# Editing a minibinder against a Schistosoma ubiquitin-like protease domain

The target, a ubiquitin-like protease family profile domain-containing protein from Schistosoma (possibly one domain of it): MSSDIVLNFHESLLRKDDLETLEEGCFVNDNIITFQLEYLRHTKLCHSSNILLIDPAASQLLKLVDVESAGMVLDPLECKSKDWVFIVVNDSTSQDSSGGCHWSLLVYSPLLVCAYYFDSLNSSPNYSQAVLLCDKLSTYFGVSSVDVNLPNVIKQSNGYDCGIFCMVFIETICDMILENDFSWRVTLAFDKVSRQVMCKRKSLLECINGLRTSDARAGL

The starting minibinder, 67 residues long: MSKKLRKTRDIIKILRRMIAARERELAAGKRNKIMANRHSLRQLNFLLDKFEELEKEVEEEDRRNAQ

In silico complex, binder last:
């Protein structure tokens, strides 16, 4: 199973098998999503302490633990101090399965006592999972249950780009938060998202390759 | 603290089941592009290591509090 390591970037490790999921027609895997989140943490978000990005594995664990145990997952991430909590949602509901095939996004604001759900499909089993996660977060923060809002968002036209859409949603919303633009709570920038989705596989590969070149030159 | 230890062990059990499910699929040799959205064993093992470290800390804390 082991494939050659391509990049070791902070808490993210990518192998050749992971990069192969960036090929057109392939479902990106959780390692690619984890890399994107780690990259955002160390670039766009490196001076932003109010945004929490929860990795796919941790979000799945959070979904599976009892509500009374949510703090054991969230406290090490300093979740109580965050204004915005981003959770990637996978359609798997079982600790006995290796995961599902659909990614979507939940954005939770404890300060505003509201949540927003972004799904590049018109309907998926992820929505009910996002509602459960939202209820867990509300209990964790000690606030009343909140409704999950459904902002208008562009939909995927193929069967395999949900992970790409998810990563672009996250990046776009983070950009807008940093610019104090909160219009995404009603409608997420269709034209910008569409253009970024079209080139995300290429730009992500270029990003990874650029980091590999820099790492090799440092040699250390 | 006893309740915290039980919760920690429950989380470890969940992680071990998630890992075992992934290992079963890999042993079956079913690797196709549609299934690439699966959770990585590396990330699951990283979480397991963290909670096993926490388990040791909670066990020691419980021992001190029982004295």
């Amino acid at each position: 199973m082991s494939s050659d390591i391509v990049l070791n970037f902070h808490e993210s490790l990518l192998r050749k098998d992971d990069l192969e999921t960036l090929e057109e027609g392939c479902f990106v895997n959780d390692n690619i999503i984890t890399f994107q989140l780690e990259y955002l943490r160390h670039t766009k978000l490196c001076h932003s302490s109010n945004i929490l990005l929860i990795d796919p594995a941790a979000s799945q664990l959070l979904k599976l633990v009892d509500v009374e145990s949510a703090g054991m997952v969230l406290d090490p991430l300093e979740c109580k101090s965050k204004d915005w909590v981003f959770i990637v949602v996978n359609d798997s509901t079982s600790q006995d399965s290796s995961g599902g095939c659909h990614w979507s996004l939940l954005v939770y604001s404890p300060l505003l006592v509201c949540a927003y759900y972004f799904d590049s499909l018109n309907s998926s089993p992820n929505y009910s999972q996002a509602v459960l996660l939202c209820d867990k977060l509300s209990t964790y923060f000690g606030v009343s249950s909140v409704d999950v809002n459904l902002p208008n968002v562009i939909k995927q036209s193929n069967g395999y780009d949900c992970g790409i859409f998810c990563m672009v949603f996250i990046e776009t919303i983070c950009d807008m938060i940093l610019e104090n633009d909160f219009s995404w709570r009603v409608t997420l920038a269709f034209d910008k998202v569409s253009r970024q989705v079209m080139c995300k596989r290429k730009s992500l590969l270029e990003c990874i390759n650029g980091l590999r070149t820099s790492d090799a030159r440092a040699g250390l | 603290m006893s309740k915290k230890l039980r919760k920690t062990r429950d989380i470890i059990k969940i992680l071990r089941r998630m890992i075992a499910a992934r290992e079963r699929e890999l042993a079956a040799g079913k690797r196709n592009k549609i299934m690439a959205n699966r959770h990585s064993l590396r990330q699951l093992n990283f979480l397991l290591d963290k909670f096993e470290e926490l388990e040791k800390e909670v066990e020691e804390e419980d021992r001190r509090n029982a004295q």

The binder met the target with two helices and their connecting loop. Helix 1 lay along a hydrophobic patch of target Leu61, Leu64, Val65 and Met72 and reached the polar target loop at Gln95 to Ser98. The connecting loop and helix 2 faced target Phe27, Asp30, Ala57 and Trp103.

All structures and binding changes here came from computational modelling of the interface, not from measurement. Each step edited the template, meaning the best design so far, and was compared with it.

## Step 1: I14F

Predicted affinity was far lower with I14F in helix 1. Binder Ile14 had packed against target Leu64, Val65 and Gln95; phenylalanine kept the last two but lost Leu64. Farther away, binder Asn37 lost its contacts with target Cys101. The rigid ring probably fitted this patch less well than a compact, branched side chain. Ile14 stayed.

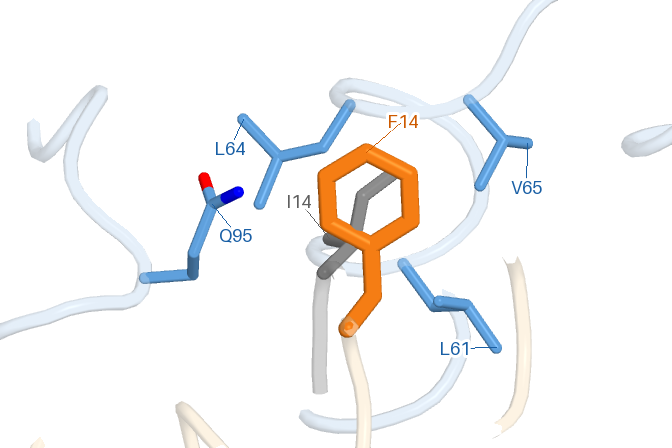
I14F beside target Leu61, Leu64, Val65 and Gln95, with the old side chain gray, the new one orange and target residues blue. Dashes in these pictures mark polar contacts in a single prediction; the description keeps to bonds found in a majority of the models.

## Step 2: R31L

The loop edit R31L left predicted affinity about the same. Binder Arg31 had formed a salt bridge with target Asp17, whereas leucine found no lasting partner. Salt bridges exposed to water often contribute little, which may explain the tolerance. The template kept Arg31.

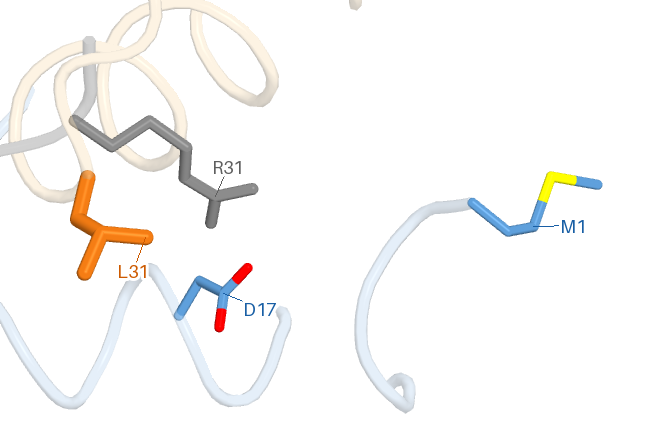
R31L with target Met1 and Asp17.

## Step 3: N37E

At the start of helix 2, N37E had a neutral predicted effect. Binder Asn37 had touched target Phe27, Cys101 and Trp103, hydrogen bonding to Trp103 and the Cys101 backbone. Glutamate only grazed target Asp30 and Trp103. A new hydrogen bond from binder Gln43 to the target Glu11 backbone may have offset the loss. The edit was not kept.

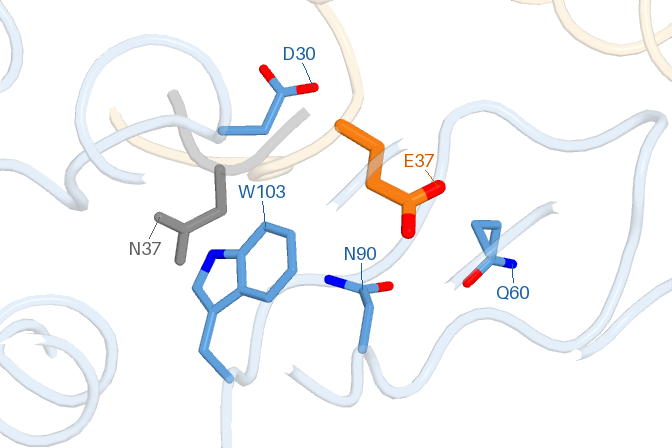
N37E near target Asp30, Gln60, Asn90 and Trp103, with the old binder overlaid on the new pose.

## Step 4: N37V

With N37V, predicted affinity was essentially unchanged. Valine could not make the side-chain hydrogen bonds of binder Asn37, but it rested against target Asn29 and Trp103. Together, the two replacements suggested that those bonds gave little net benefit. Asn37 remained.

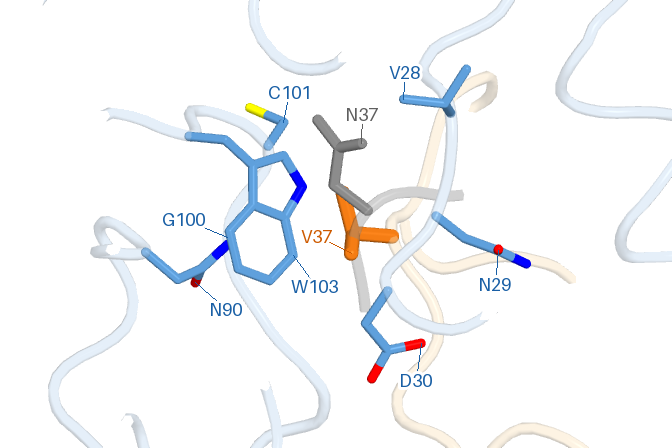
N37V among target residues including Asn29, Cys101 and Trp103.

## Step 5: K50Y

Predicted affinity was higher after K50Y in helix 2. Binder Lys50 had made no consistent contact, while tyrosine lay against target Pro76. Aromatic rings pack well on proline, a plausible source of the gain.

Elsewhere, binder Ile11 reached target Ser69, and binder Gln43 hydrogen bonded to the target Glu11 backbone. Binder Lys7 traded its bond to the target Glu68 backbone and its contact with Met72 for a salt bridge with Asp66. Tyr50 entered the template.

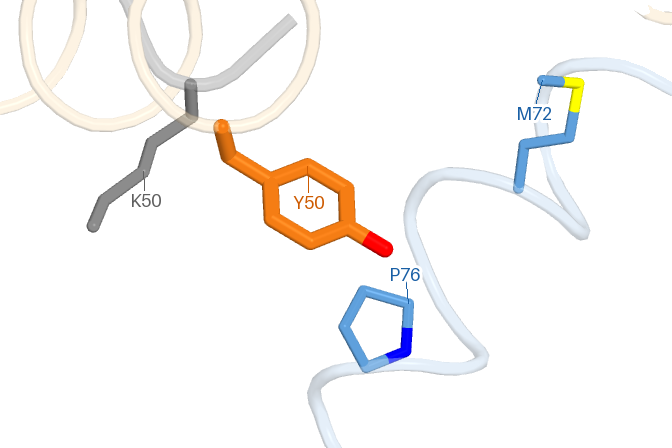
K50Y with target Met72 and Pro76.

## Step 6: E25Q

E25Q, late in helix 1, made little difference to predicted affinity. Binder Glu25 had both touched and hydrogen bonded to target Ser98; glutamine kept only the packing. Binder Lys7 also gained a salt bridge with target Glu68. The negative charge at position 25 appeared dispensable, but the template retained it.

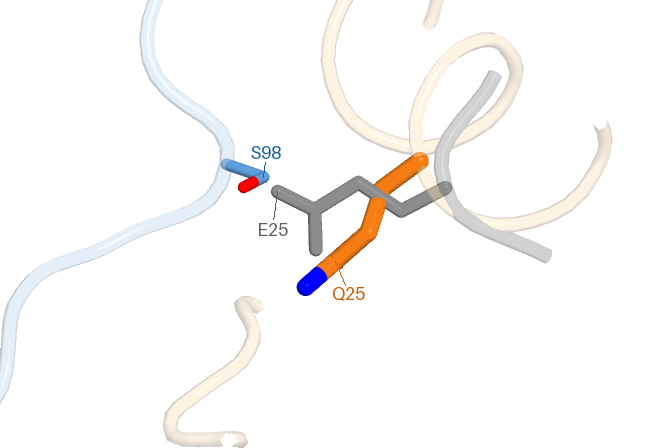
E25Q beside target Ser98.

## Step 7: A36Y and R42N

The combined predicted effect of A36Y in the loop and R42N in helix 2 was neutral. Binder Tyr36 touched target Cys101, where alanine had touched Phe27. Binder Arg42 had hydrogen bonded to target Asn8 and the Ser12 backbone and lain against Glu11 and Leu13; the shorter asparagine kept only Leu13. Both edits may have mattered little, or their effects may have cancelled. Neither was carried forward.

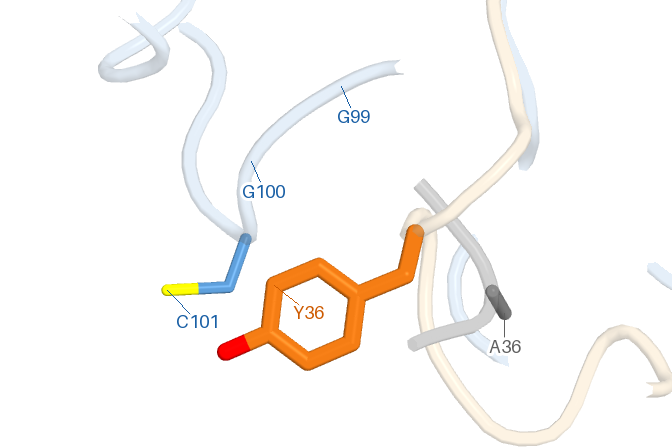
A36Y near target Gly99, Gly100 and Cys101, with the old binder overlaid on the new pose.

## Step 8: S40Y

S40Y in helix 2 had a positive predicted effect. Binder Ser40 had hydrogen bonded to target Asn31 and, through its backbone, to Asp30. Tyrosine instead packed against target Ala57, and the binder shifted on the target.

In the new pose, binder Arg22 touched target Ser97 and bonded to its backbone, and binder Lys7 regained its bond to the target Glu68 backbone. Salt bridges from binder Lys3 and Lys7 were lost. The benefit could have come from the larger packing surface, the repositioning or both. Tyr40 joined the template.

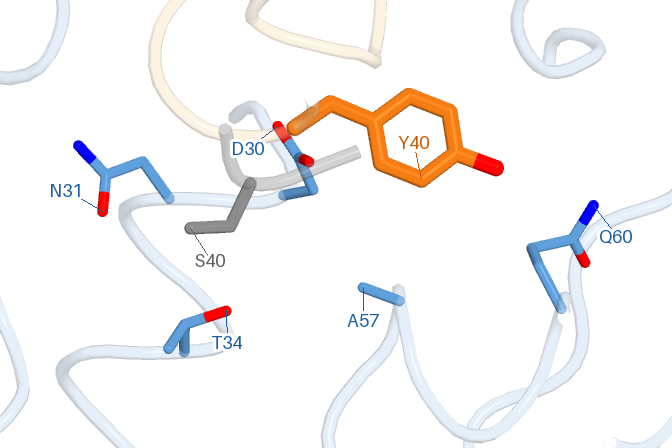
S40Y with target Asp30, Asn31, Thr34, Ala57 and Gln60.

## Step 9: K7Q

Predicted affinity held steady with K7Q in helix 1. Glutamine preserved the hydrogen bond that binder Lys7 had made to the target Glu68 backbone, though not the packing on that residue. Either side chain can donate such a bond, so a positive charge seemed unnecessary. Lys7 stayed.

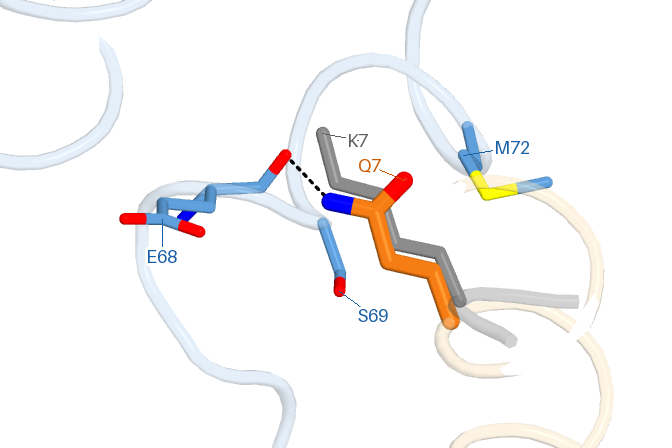
K7Q beside target Glu68, Ser69 and Met72.

## Step 10: R22Y and Y50L

Pairing R22Y in helix 1 with Y50L in helix 2 gave a strongly negative predicted effect. Binder Arg22 had contacted target Ser97 and Ser98; tyrosine kept Ser98 and bonded to the backbone of Gly99 instead of Ser97. Binder Leu50 lost the contact that Tyr50 had made with target Pro76.

That loss fitted the lesson of step 5, but neither edit was tested alone, so the drop could not be assigned to one. Both were discarded.

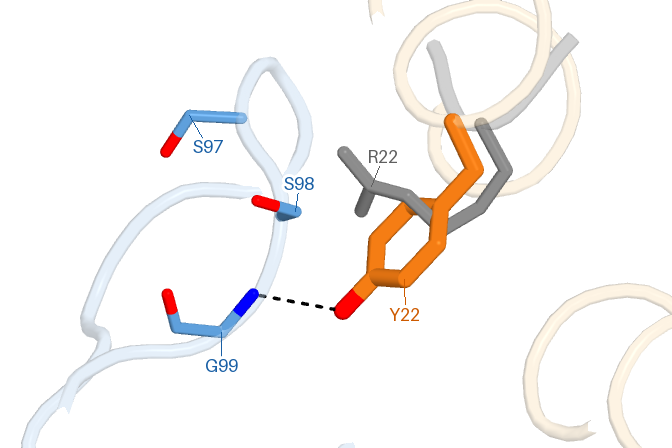
R22Y with target Ser97, Ser98 and Gly99.

## Step 11: Q43Y

Q43Y in helix 2 lowered predicted affinity. Binder Gln43 had rested on target Ala57. Tyrosine kept that contact and added packing and a hydrogen bond with target Asp55, so the contacts alone did not explain the result. One possibility was the cost of partly shielding a charged aspartate from water. The template kept Gln43.

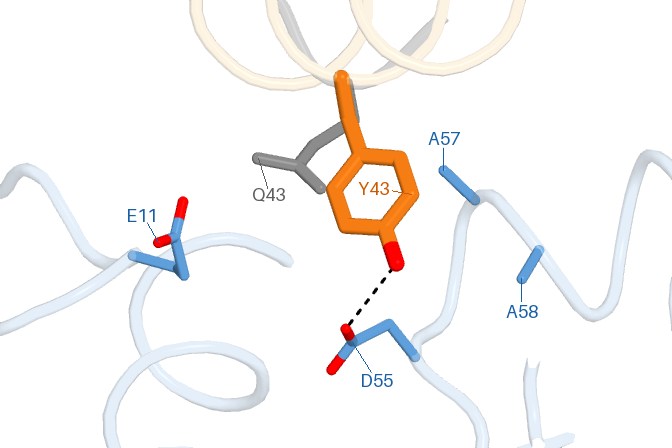
Q43Y among target Glu11, Asp55, Ala57 and Ala58.

## Step 12: A36S and F46K

Together, A36S in the loop and F46K in helix 2 raised predicted affinity. Binder Ser36 kept alanine's backbone hydrogen bond to target Asp30 but lost its contact with Asn29. Binder Phe46 had lacked a stable partner, whereas lysine formed a salt bridge with target Glu11.

Replacing an idle hydrophobic group with a complementary charge was a reasonable explanation, although no variant separated the two edits. Both were carried forward.

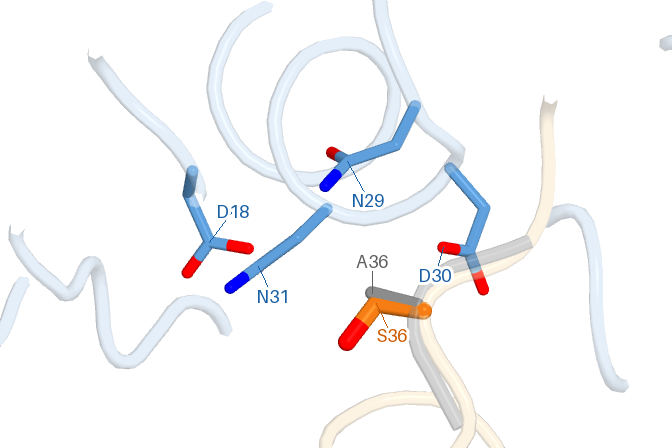
A36S with target Asp18, Asn29, Asp30 and Asn31.

## Step 13: E25L

The predicted effect of E25L was negligible. Leucine still touched target Ser98 but lacked the bond that binder Glu25 had made to its backbone. Binder Arg22 picked up a bond to that backbone, while binder Ile14 lost target Gln95 and binder Arg17 lost its salt bridge with target Asp96. As in step 6, position 25 seemed permissive, and Glu25 remained.

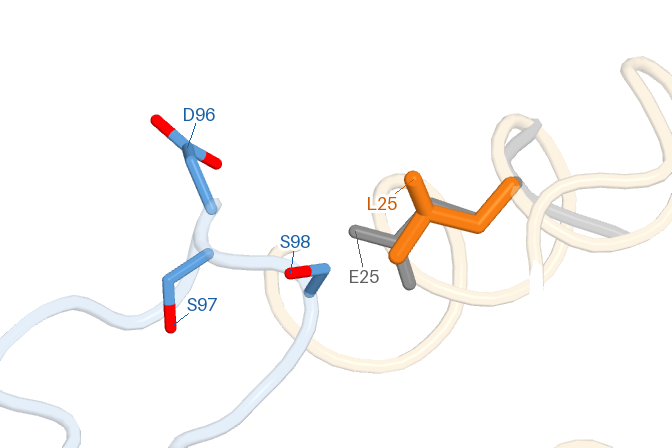
E25L near target Asp96, Ser97 and Ser98.

## Step 14: K46R

After K46R, predicted affinity was much as before. Arginine reproduced the salt bridge between binder Lys46 and target Glu11, suggesting that either positive side chain could serve. The template kept lysine.

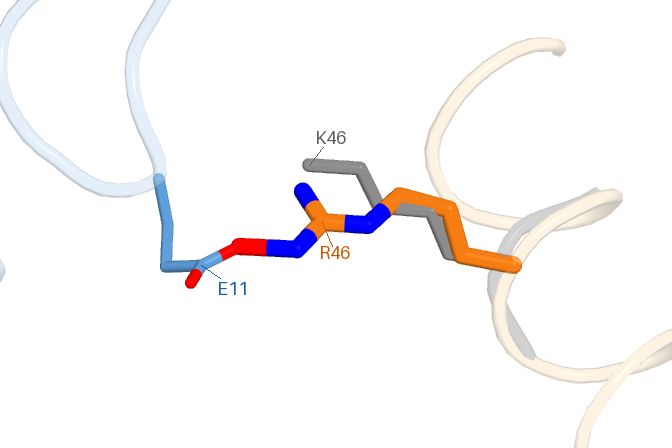
K46R facing target Glu11.

## Step 15: K7R

K7R brought no clear change in predicted affinity. Binder Lys7 had touched target Glu68 and Met72 and bonded to the Glu68 backbone. Arginine lay against target Glu68 and Ser69 without that bond. With glutamine also tolerated, neither the bond nor the charge appeared essential by itself. The edit was set aside.

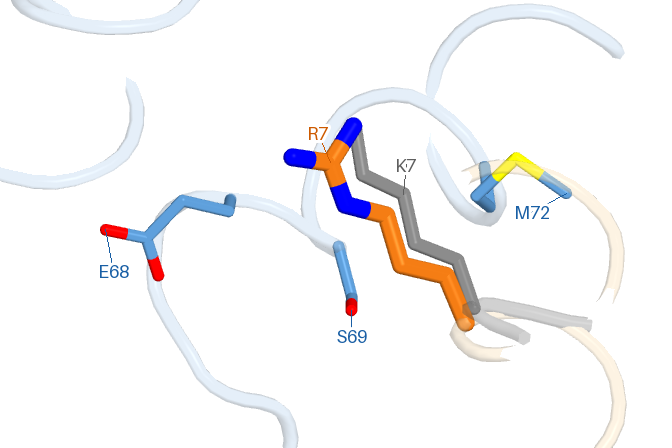
K7R with target Glu68, Ser69 and Met72.

## Step 16: H39F

For H39F in helix 2, the predicted effect was neutral. Phenylalanine packed against target Asp30, Asn31 and Thr34, as binder His39 had, but lost the hydrogen bonds to the last two. Target Ser98 also changed partners, meeting binder Met35 and Tyr40 in place of Glu25 and Asn32. Filling the space with a ring may have mattered more than the bonds. His39 stayed.

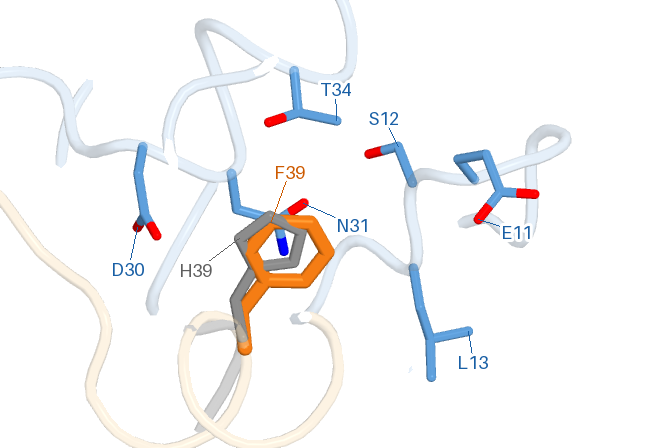
H39F among target residues including Asp30, Asn31 and Thr34.

## The resulting design

The best design carried A36S, S40Y, F46K and K50Y, and its predicted affinity was far higher than that of the start. Its interface was modelled with confidence.

Its sequence: MSKKLRKTRDIIKILRRMIAARERELAAGKRNKIMSNRHYLRQLNKLLDYFEELEKEVEEEDRRNAQ

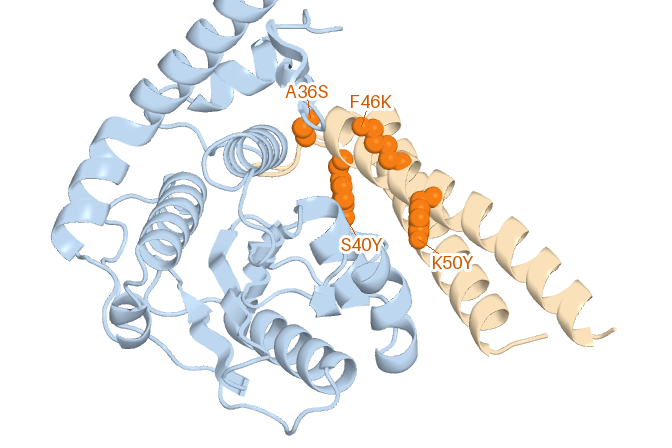
The final complex, with the target pale blue, the binder pale orange and the side chains from A36S, S40Y, F46K and K50Y as orange spheres.

## What this target wants from a binder

The predictions favored a hydrophobic face on helix 1, with binder Ile11, Ile14, Leu15 and Met18 covering the patch around target Leu61 and Leu64. Beside it, binder Arg17 paired with target Asp96, and binder Arg22 bonded to the backbone of the same target loop. In the binder's own loop, Ile34 and Met35 lay against target Trp103. Of these positions, only 14 was tested alone.

On helix 2, the predictions favored tyrosine at position 40, against target Ala57 and Gln60, and at position 50, against target Pro76. They also favored lysine or arginine at position 46, opposite target Glu11, though only designs carrying binder Ser36 tested this. Binder positions 7, 25, 31, 37 and 39 accepted the replacements tried with little predicted change.

The predictions argued against phenylalanine at binder position 14, tyrosine at 43, and the combination of R22Y and Y50L. Added aromatic bulk was thus favored only at particular sites, and an extra hydrogen bond was no guarantee of higher predicted affinity.